Student: How does a small helical binder hold a greasy patch that has charges of both signs around its rim? The target is the recombination-associated protein RdgC from Desulfovibrionales.

Target sequence: MSILSASLGLTRYRVMEDVPSELLRQVPEKLRQFCFVDIDATAEERSFGWTSIDDMLDVNWTQSPPEKADYFAFALRLDTRRIPPAVLKKHTTIALNKELEHNKEQGKNFVSRDRKREIKEQVTLRLRARTFPIPAVFDIIWNLTANRLLLATTNAKVRALFEDYFALTFDLHLEPLTPFFMAMDILGEDAAPKLEHLEPTIFA

Starting binder: SMSKEVRELIKKAQELAAELKKINMPIYADFALALSIATQTAEDNENGDKEIEDKVIYLLKELIEYAEYQIAYSAKKQGQ

This is the structural model for those sequences.
Amino acid sequence: MSILSASLGLTRYRVMEDVPSELLRQVPEKLRQFCFVDIDATAEERSFGWTSIDDMLDVNWTQSPPEKADYFAFALRLDTRRIPPAVLKKHTTIALNKELEHNKEQGKNFVSRDRKREIKEQVTLRLRARTFPIPAVFDIIWNLTANRLLLATTNAKVRALFEDYFALTFDLHLEPLTPFFMAMDILGEDAAPKLEHLEPTIFA
Amino acid sequence: SMSKEVRELIKKAQELAAELKKINMPIYADFALALSIATQTAEDNENGDKEIEDKVIYLLKELIEYAEYQIAYSAKKQGQ
């Protein structure tokens, strides 16, 4: 799914706990502690973490603090490396052919199973290190007055990652506030008879 | 019967629902369902139960805020 499709929607959350003033004071340091760690110079497949909302390269908030008037603003960055299977097959075959040519010069007309495995592992690491990670950035606004957050995606996998990482970072839990959820939460039992009236139309 | 405040909030939410549909927001169907539930709840409140009216007003204000945030965010991203 393209970044543009994912970035057109917002997910609203309620923070389930009452947030102590002490924790709010710690938010900038917790963001730095759990900040995005770059993997451009490694062979790691993916990395994620917090960044400045204004600059995905700023993990220290040196130019712009996360604190705004009555909200925090930051972003979740997710970098991913992908090696297409055909590319991996191509380069593994090239490396195996080179090994077989070398072995023939040494009197062997084969490559052992263990050596084939080693070569594939070596090729995988080399290719991953040469593959650019693709960044995806999702803006987050935490309204402190309402104790609610906005996440700039509706993608289910990114939502799950965000929810888990937010809980790890702050020891706080998020509940998604969709319009339908808000209606049921606010109206409670006063809404239930109306939902039964509507259900066949919605699910048919 | 619905109060003037409730009618005005429903009208505002309906205008925002139309805007969400116009810009093809993925949350449109869920928003429209929530708005229809709020509207039906207000219509069924013929005796003017104050608790029910207050819940409907609160929900409508929350839906309006939700839609305004969605629309404003969409406009910001298109301008970048």

Tutor: The binder lays its second and third helices over the target's nonpolar stretch from Pro179 to Leu187, with the target's Arg12, Arg148, Asp190 and Lys194 around the edge. All structures and binding effects here are computed, not measured.

Student: How would you describe the impact of Y73F on binding?

Tutor: Negligible, the prediction says. Without its hydroxyl, this third-helix ring moves from the target's Leu10 and Ala152 to Leu8 and Gly9, apparently an even trade. The starting binder remains the working design.

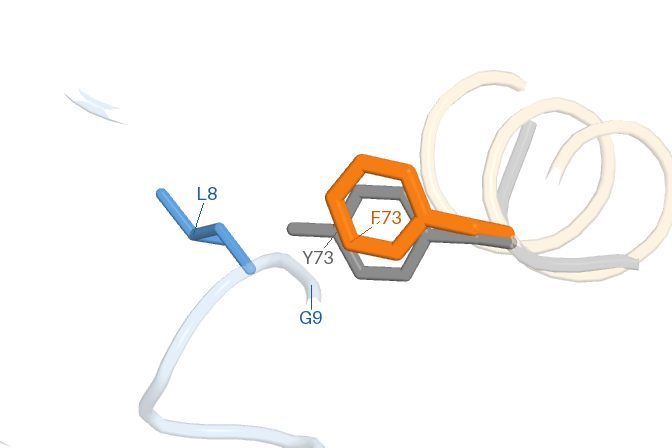
Y73F beside target Leu8 and Gly9, with the old side chain gray, the new one orange and target residues blue. Only one of the repeated predictions is pictured each time, with dashes for its possible hydrogen bonds; the text follows the consensus of the predictions, so the two can differ.

Student: Choose a label for Q40L/K55H: beneficial, detrimental or neutral.

Tutor: Detrimental, as predicted, so we drop it. Binder Gln40 rests against target Lys194, and binder Lys55 forms a salt bridge with target Asp190. A mostly uncharged histidine would replace that bridge poorly, but the variant has no reliable pose, and neither substitution can be blamed alone.

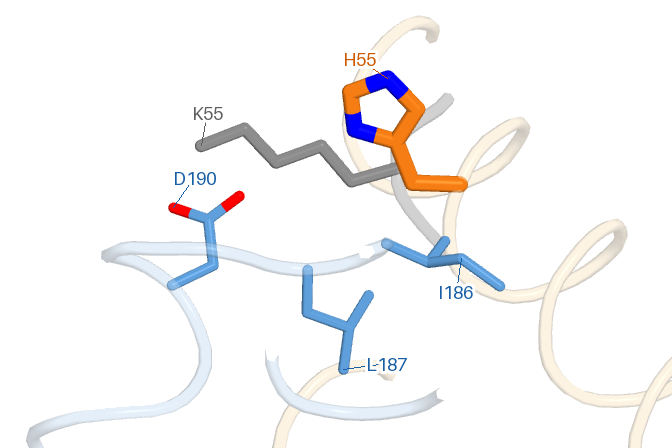
K55H near target Ile186, Leu187 and Asp190.

Student: Up, down or flat: binding after A34F?

Tutor: Predicted to go far down. Ala34, on the binder's second helix, sits against target Pro179. The variant's placement is uncertain, but a phenyl ring probably cannot fit where a methyl group does. Alanine stays.

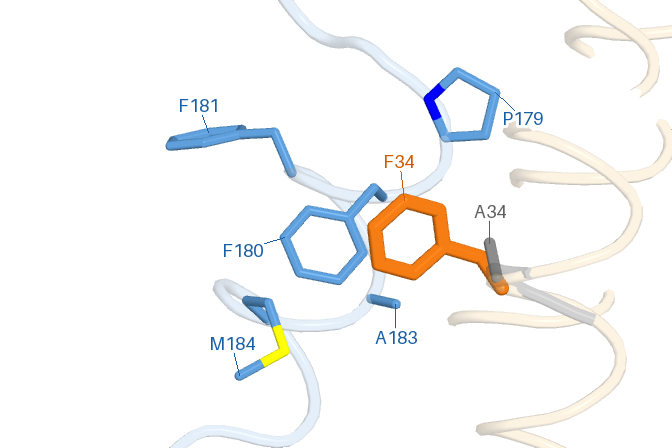
A34F laid onto the earlier pose, near target Pro179, Phe180 and Ala183.

Student: Would Y66L make the binder lose its grip?

Tutor: No, its predicted grip stays about the same. Binder Tyr66 touches target Arg12, Pro179 and Met182, while leucine reaches only Pro179. The extra contacts seem dispensable, though with nothing gained we keep tyrosine.

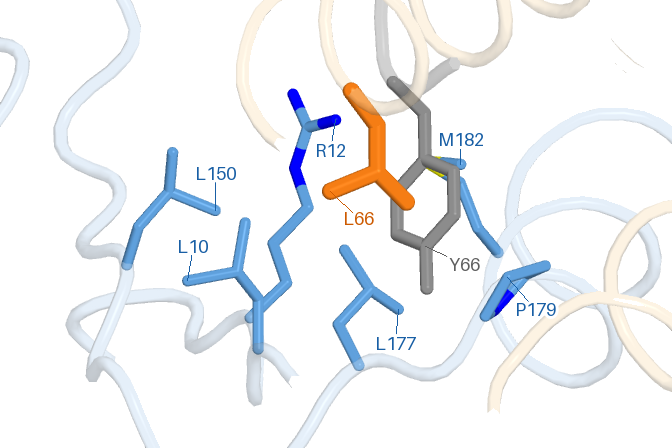
Y66L among target Arg12, Pro179 and Met182.

Student: What impact does E62K have?

Tutor: Most likely negligible, according to the prediction. Binder Glu62 pairs with target Arg12 and Arg148, whereas lysine puts a positive charge near Arg148. The pose shifts, perhaps absorbing the repulsion, but the contacts do not explain the tolerance. Glutamate stays.

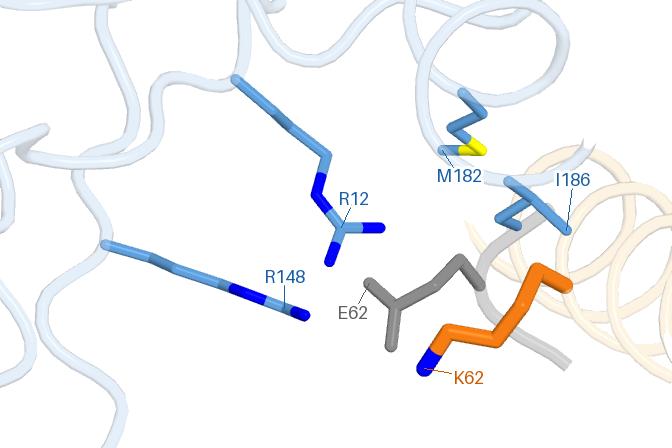
E62K near target Arg12 and Arg148.

Student: Which label fits I52L?

Tutor: Neutral, as modelled. Both isomers lean on target Asp190 from the binder's third helix, so branching seems to matter little here. The working design is unchanged.

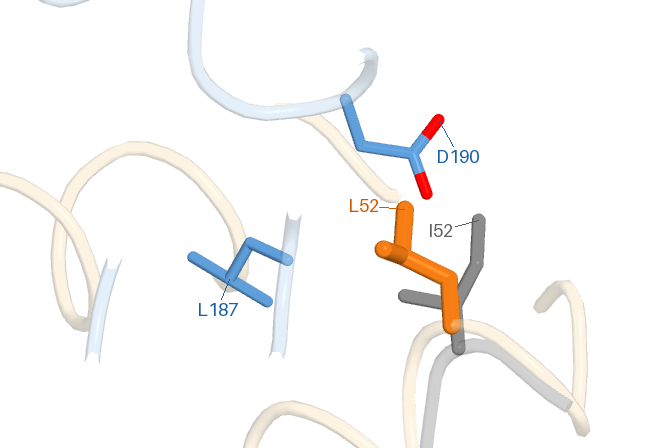
I52L beside target Leu187 and Asp190.

Student: Is binding up, down or flat after T41E?

Tutor: Flat, by prediction, so we leave it out. Glutamate keeps threonine's contact with target Leu187, but the pose moves. Binder Ile37 and Lys77 gain contacts while binder Asp30, Asp44 and Ile52 lose some, and these changes may cancel.

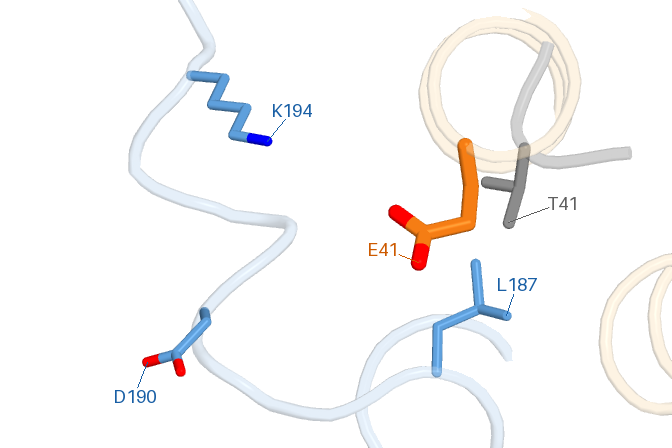
T41E near target Leu187, Asp190 and Lys194.

Student: Would the Q70M variant lose its hold?

Tutor: No, the computed hold is about the same. Binder Gln70 touches target Leu10 and hydrogen-bonds to its backbone, while methionine finds no lasting partner. That bond appears to contribute little here, but we retain glutamine.

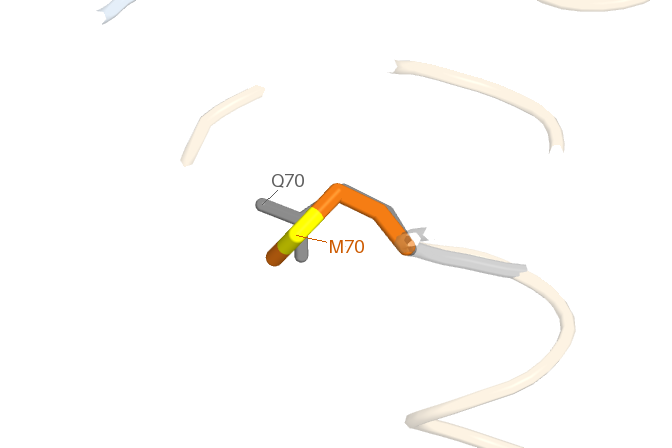
Q70M, with no target residue close enough to be drawn.

Student: How would you describe the impact of K55L?

Tutor: Strongly negative in the prediction, and we discard it. Leucine cannot form the salt bridge to target Asp190, and no dependable pose emerges. This substitution comes alone, which suggests that the binder's Lys55 charge is an anchor.

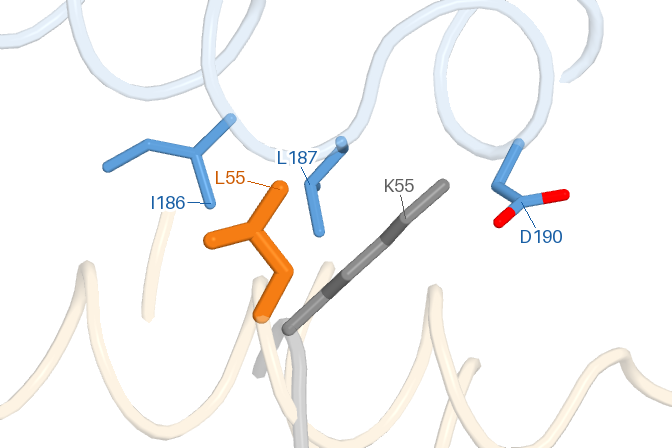
K55L laid onto the earlier pose, near target Ile186, Leu187 and Asp190.

Student: Beneficial, detrimental or neutral for L33F/K55Y?

Tutor: Predicted to be severely detrimental, so it goes too. Binder Leu33 lies against target Phe180, where a ring might crowd, and tyrosine again removes the charge facing target Asp190. With two changes and no trustworthy pose, the effect of L33F itself is unknown.

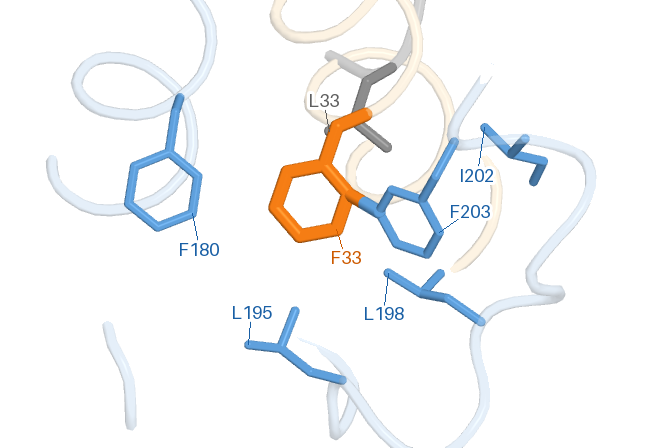
L33F near target Phe180, Leu195 and Leu198.

Student: Up, down or flat with D30E?

Tutor: Up, the prediction says. On the binder's second helix, Asp30 touches target Pro179 and Phe180 and hydrogen-bonds to the Phe180 backbone. Glutamate, one carbon longer, keeps all that and adds a hydrogen bond to target Thr178. Binder Gln70 also gains one to the target's Leu8 backbone, so the benefit may not be wholly local. D30E enters the working design.

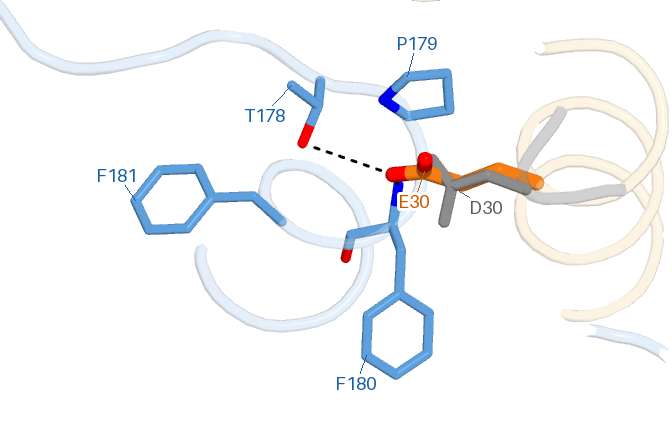
D30E beside target Thr178, Pro179 and Phe180.

Student: Would L59V/Y69F loosen the grip?

Tutor: Yes, the predicted grip loosens greatly, and we reject the pair. Binder Leu59 nestles among target Met182, Ala183, Ile186 and Leu187, and binder Tyr69 touches target Leu150. The shorter valine may underfill its pocket, but the pose is unresolved and this step cannot separate the two changes.

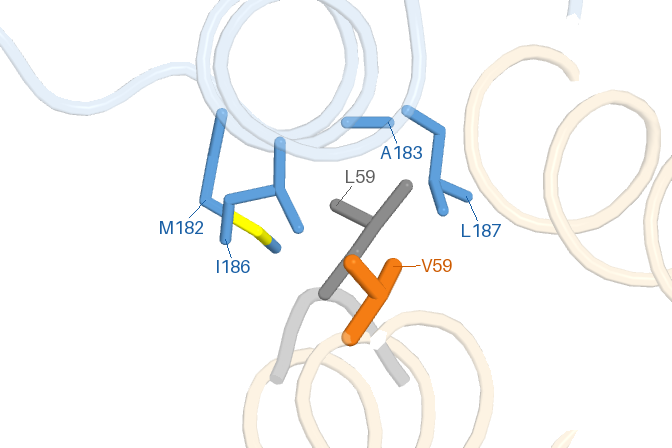
L59V among target Met182, Ala183, Ile186 and Leu187.

Student: What is the impact of L59I?

Tutor: Strongly negative, as computed, again without a credible pose. Isoleucine matches leucine in size but, like valine, branches next to the backbone. I infer that this target pocket needs leucine's shape as well as its greasiness. Leucine stays.

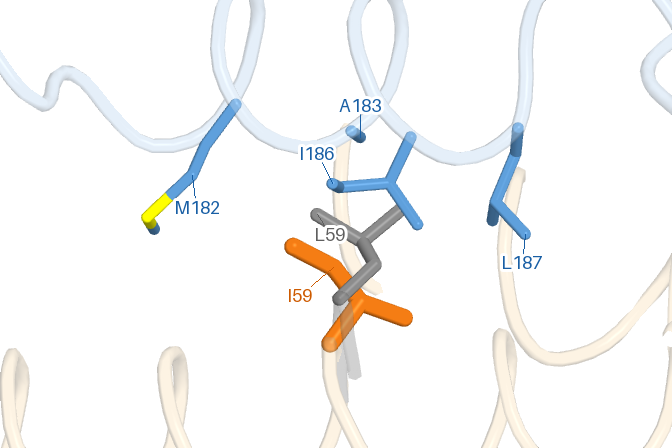
L59I among target Met182, Ala183, Ile186 and Leu187.

Student: Which label would you give E62K/Q70A?

Tutor: Highly detrimental, by prediction, so neither is kept. The pair removes binder Glu62's salt bridges to target Arg12 and Arg148, and binder Gln70's bonds to the target backbone at Leu8 and Leu10. Each position tolerated a change in the starting binder. Losing both may be too much, though the background and the replacement at 70 now differ, and the pose is uncertain.

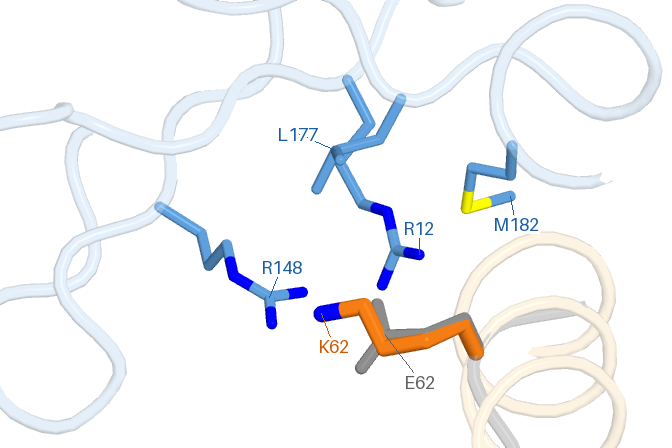
E62K laid onto the earlier pose, near target Arg12, Arg148 and Met182.

Student: Does binding go up, down or stay flat after E65T?

Tutor: Down, as modelled. Binder Glu65, on the third helix, also pairs with target Arg12 and Arg148, while the short, uncharged threonine only grazes Arg12. Neighbouring contacts rearrange too, but the lost charge is a plausible cause. Glutamate remains.

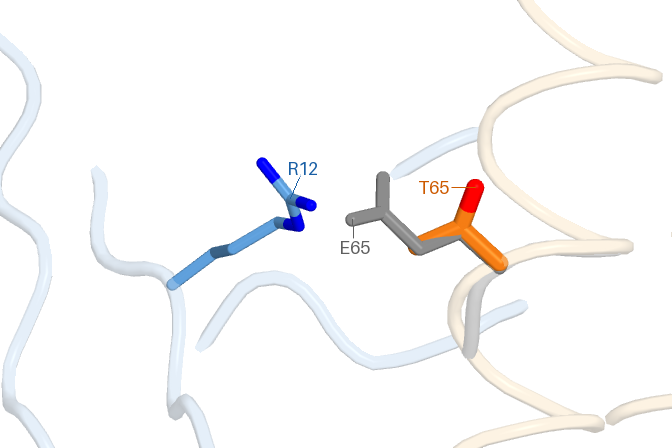
E65T near target Arg12.

Student: Would the Y66H/Y69L variant lose its grip?

Tutor: No, its predicted grip tightens. At binder position 66, histidine gives up tyrosine's hydrogen bond to the target's Leu10 backbone, keeps contact with Arg12 and Pro179, and adds Met182. At 69, leucine moves from target Leu150 to Leu10 and Arg12. Two smaller side chains may settle better against this surface, though neither earns the credit alone. Both join the working design.

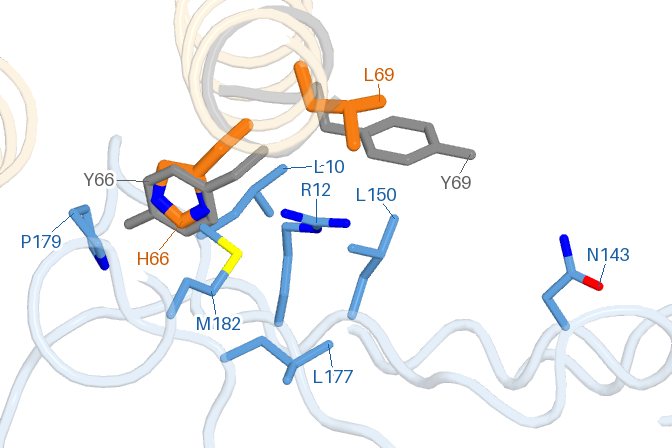
Y66H/Y69L near target Leu10, Arg12, Leu150, Pro179 and Met182.

Student: How would you describe the impact of E62D?

Tutor: Positive, most likely, going by the prediction. Aspartate keeps the salt bridges to target Arg12 and Arg148 and the contact with Met182. Farther along the helix, binder Gln70, Lys77 and Gln78 gain contacts with target Leu8, while binder Glu65 loses its bridge to Arg12 and His66 leaves Met182. The shorter acid may let the helix seat better. We carry it forward.

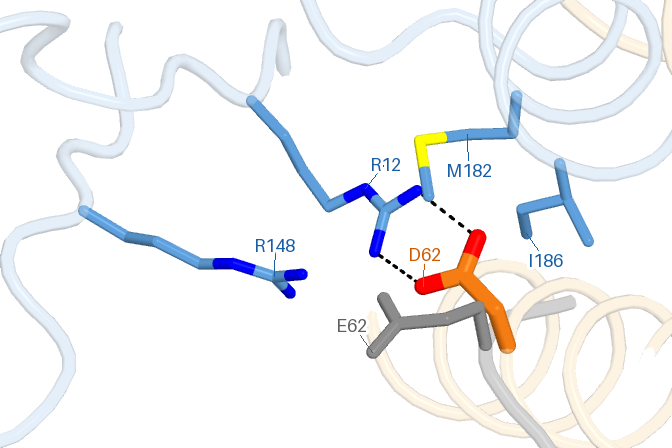
E62D beside target Arg12, Arg148 and Met182.

Student: And your label for E30D?

Tutor: Neutral, as predicted. Going back to aspartate loses the hydrogen bond to target Thr178 but preserves the contacts with Pro179 and Phe180, including the backbone bond. The extra reach that seemed useful earlier appears unnecessary in this background. The working design keeps glutamate.

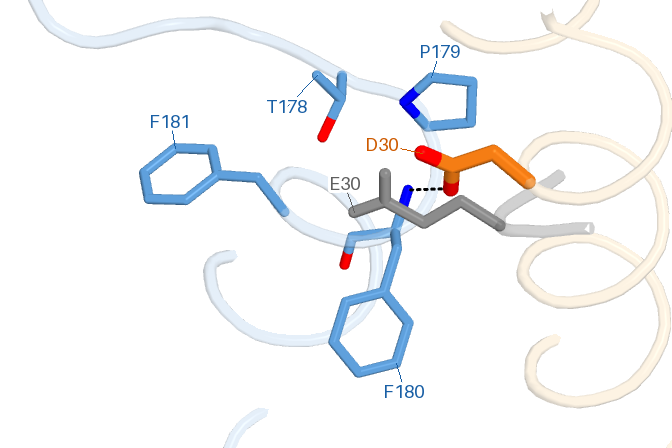
E30D beside target Thr178, Pro179 and Phe180.

Student: Which design comes out best overall?

Tutor: The one carrying D30E/E62D/Y66H/Y69L. It is predicted to bind far better than the starting binder, and its interface is modelled with confidence.

Final binder: SMSKEVRELIKKAQELAAELKKINMPIYAEFALALSIATQTAEDNENGDKEIEDKVIYLLKDLIEHAELQIAYSAKKQGQ

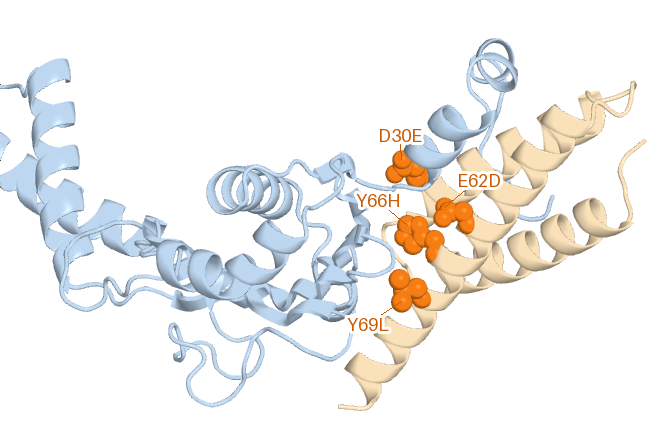
The final complex, with the target pale blue, the binder pale orange and side chains that differ from the start as orange spheres.

Student: So what does this target want from a binder?

Tutor: The predictions favor a closely fitted nonpolar centre with complementary charges around it. On the binder, that means a small Ala34 against target Pro179, Leu59 in the pocket between target Met182 and Leu187, and Lys55 facing target Asp190. They favor acids at binder positions 62 and 65 near the target's Arg12 and Arg148, with aspartate preferred at 62, and His66 together with Leu69 nearby. Either acid at binder position 30 serves the target's Phe180 backbone in the final setting.

Binder positions 41, 52 and 73 look more forgiving. The predictions argue against bulk at 34, branching next to the backbone at 59, removing the charge at 55 or 65, and giving up the polar contacts at 62 and 70 together.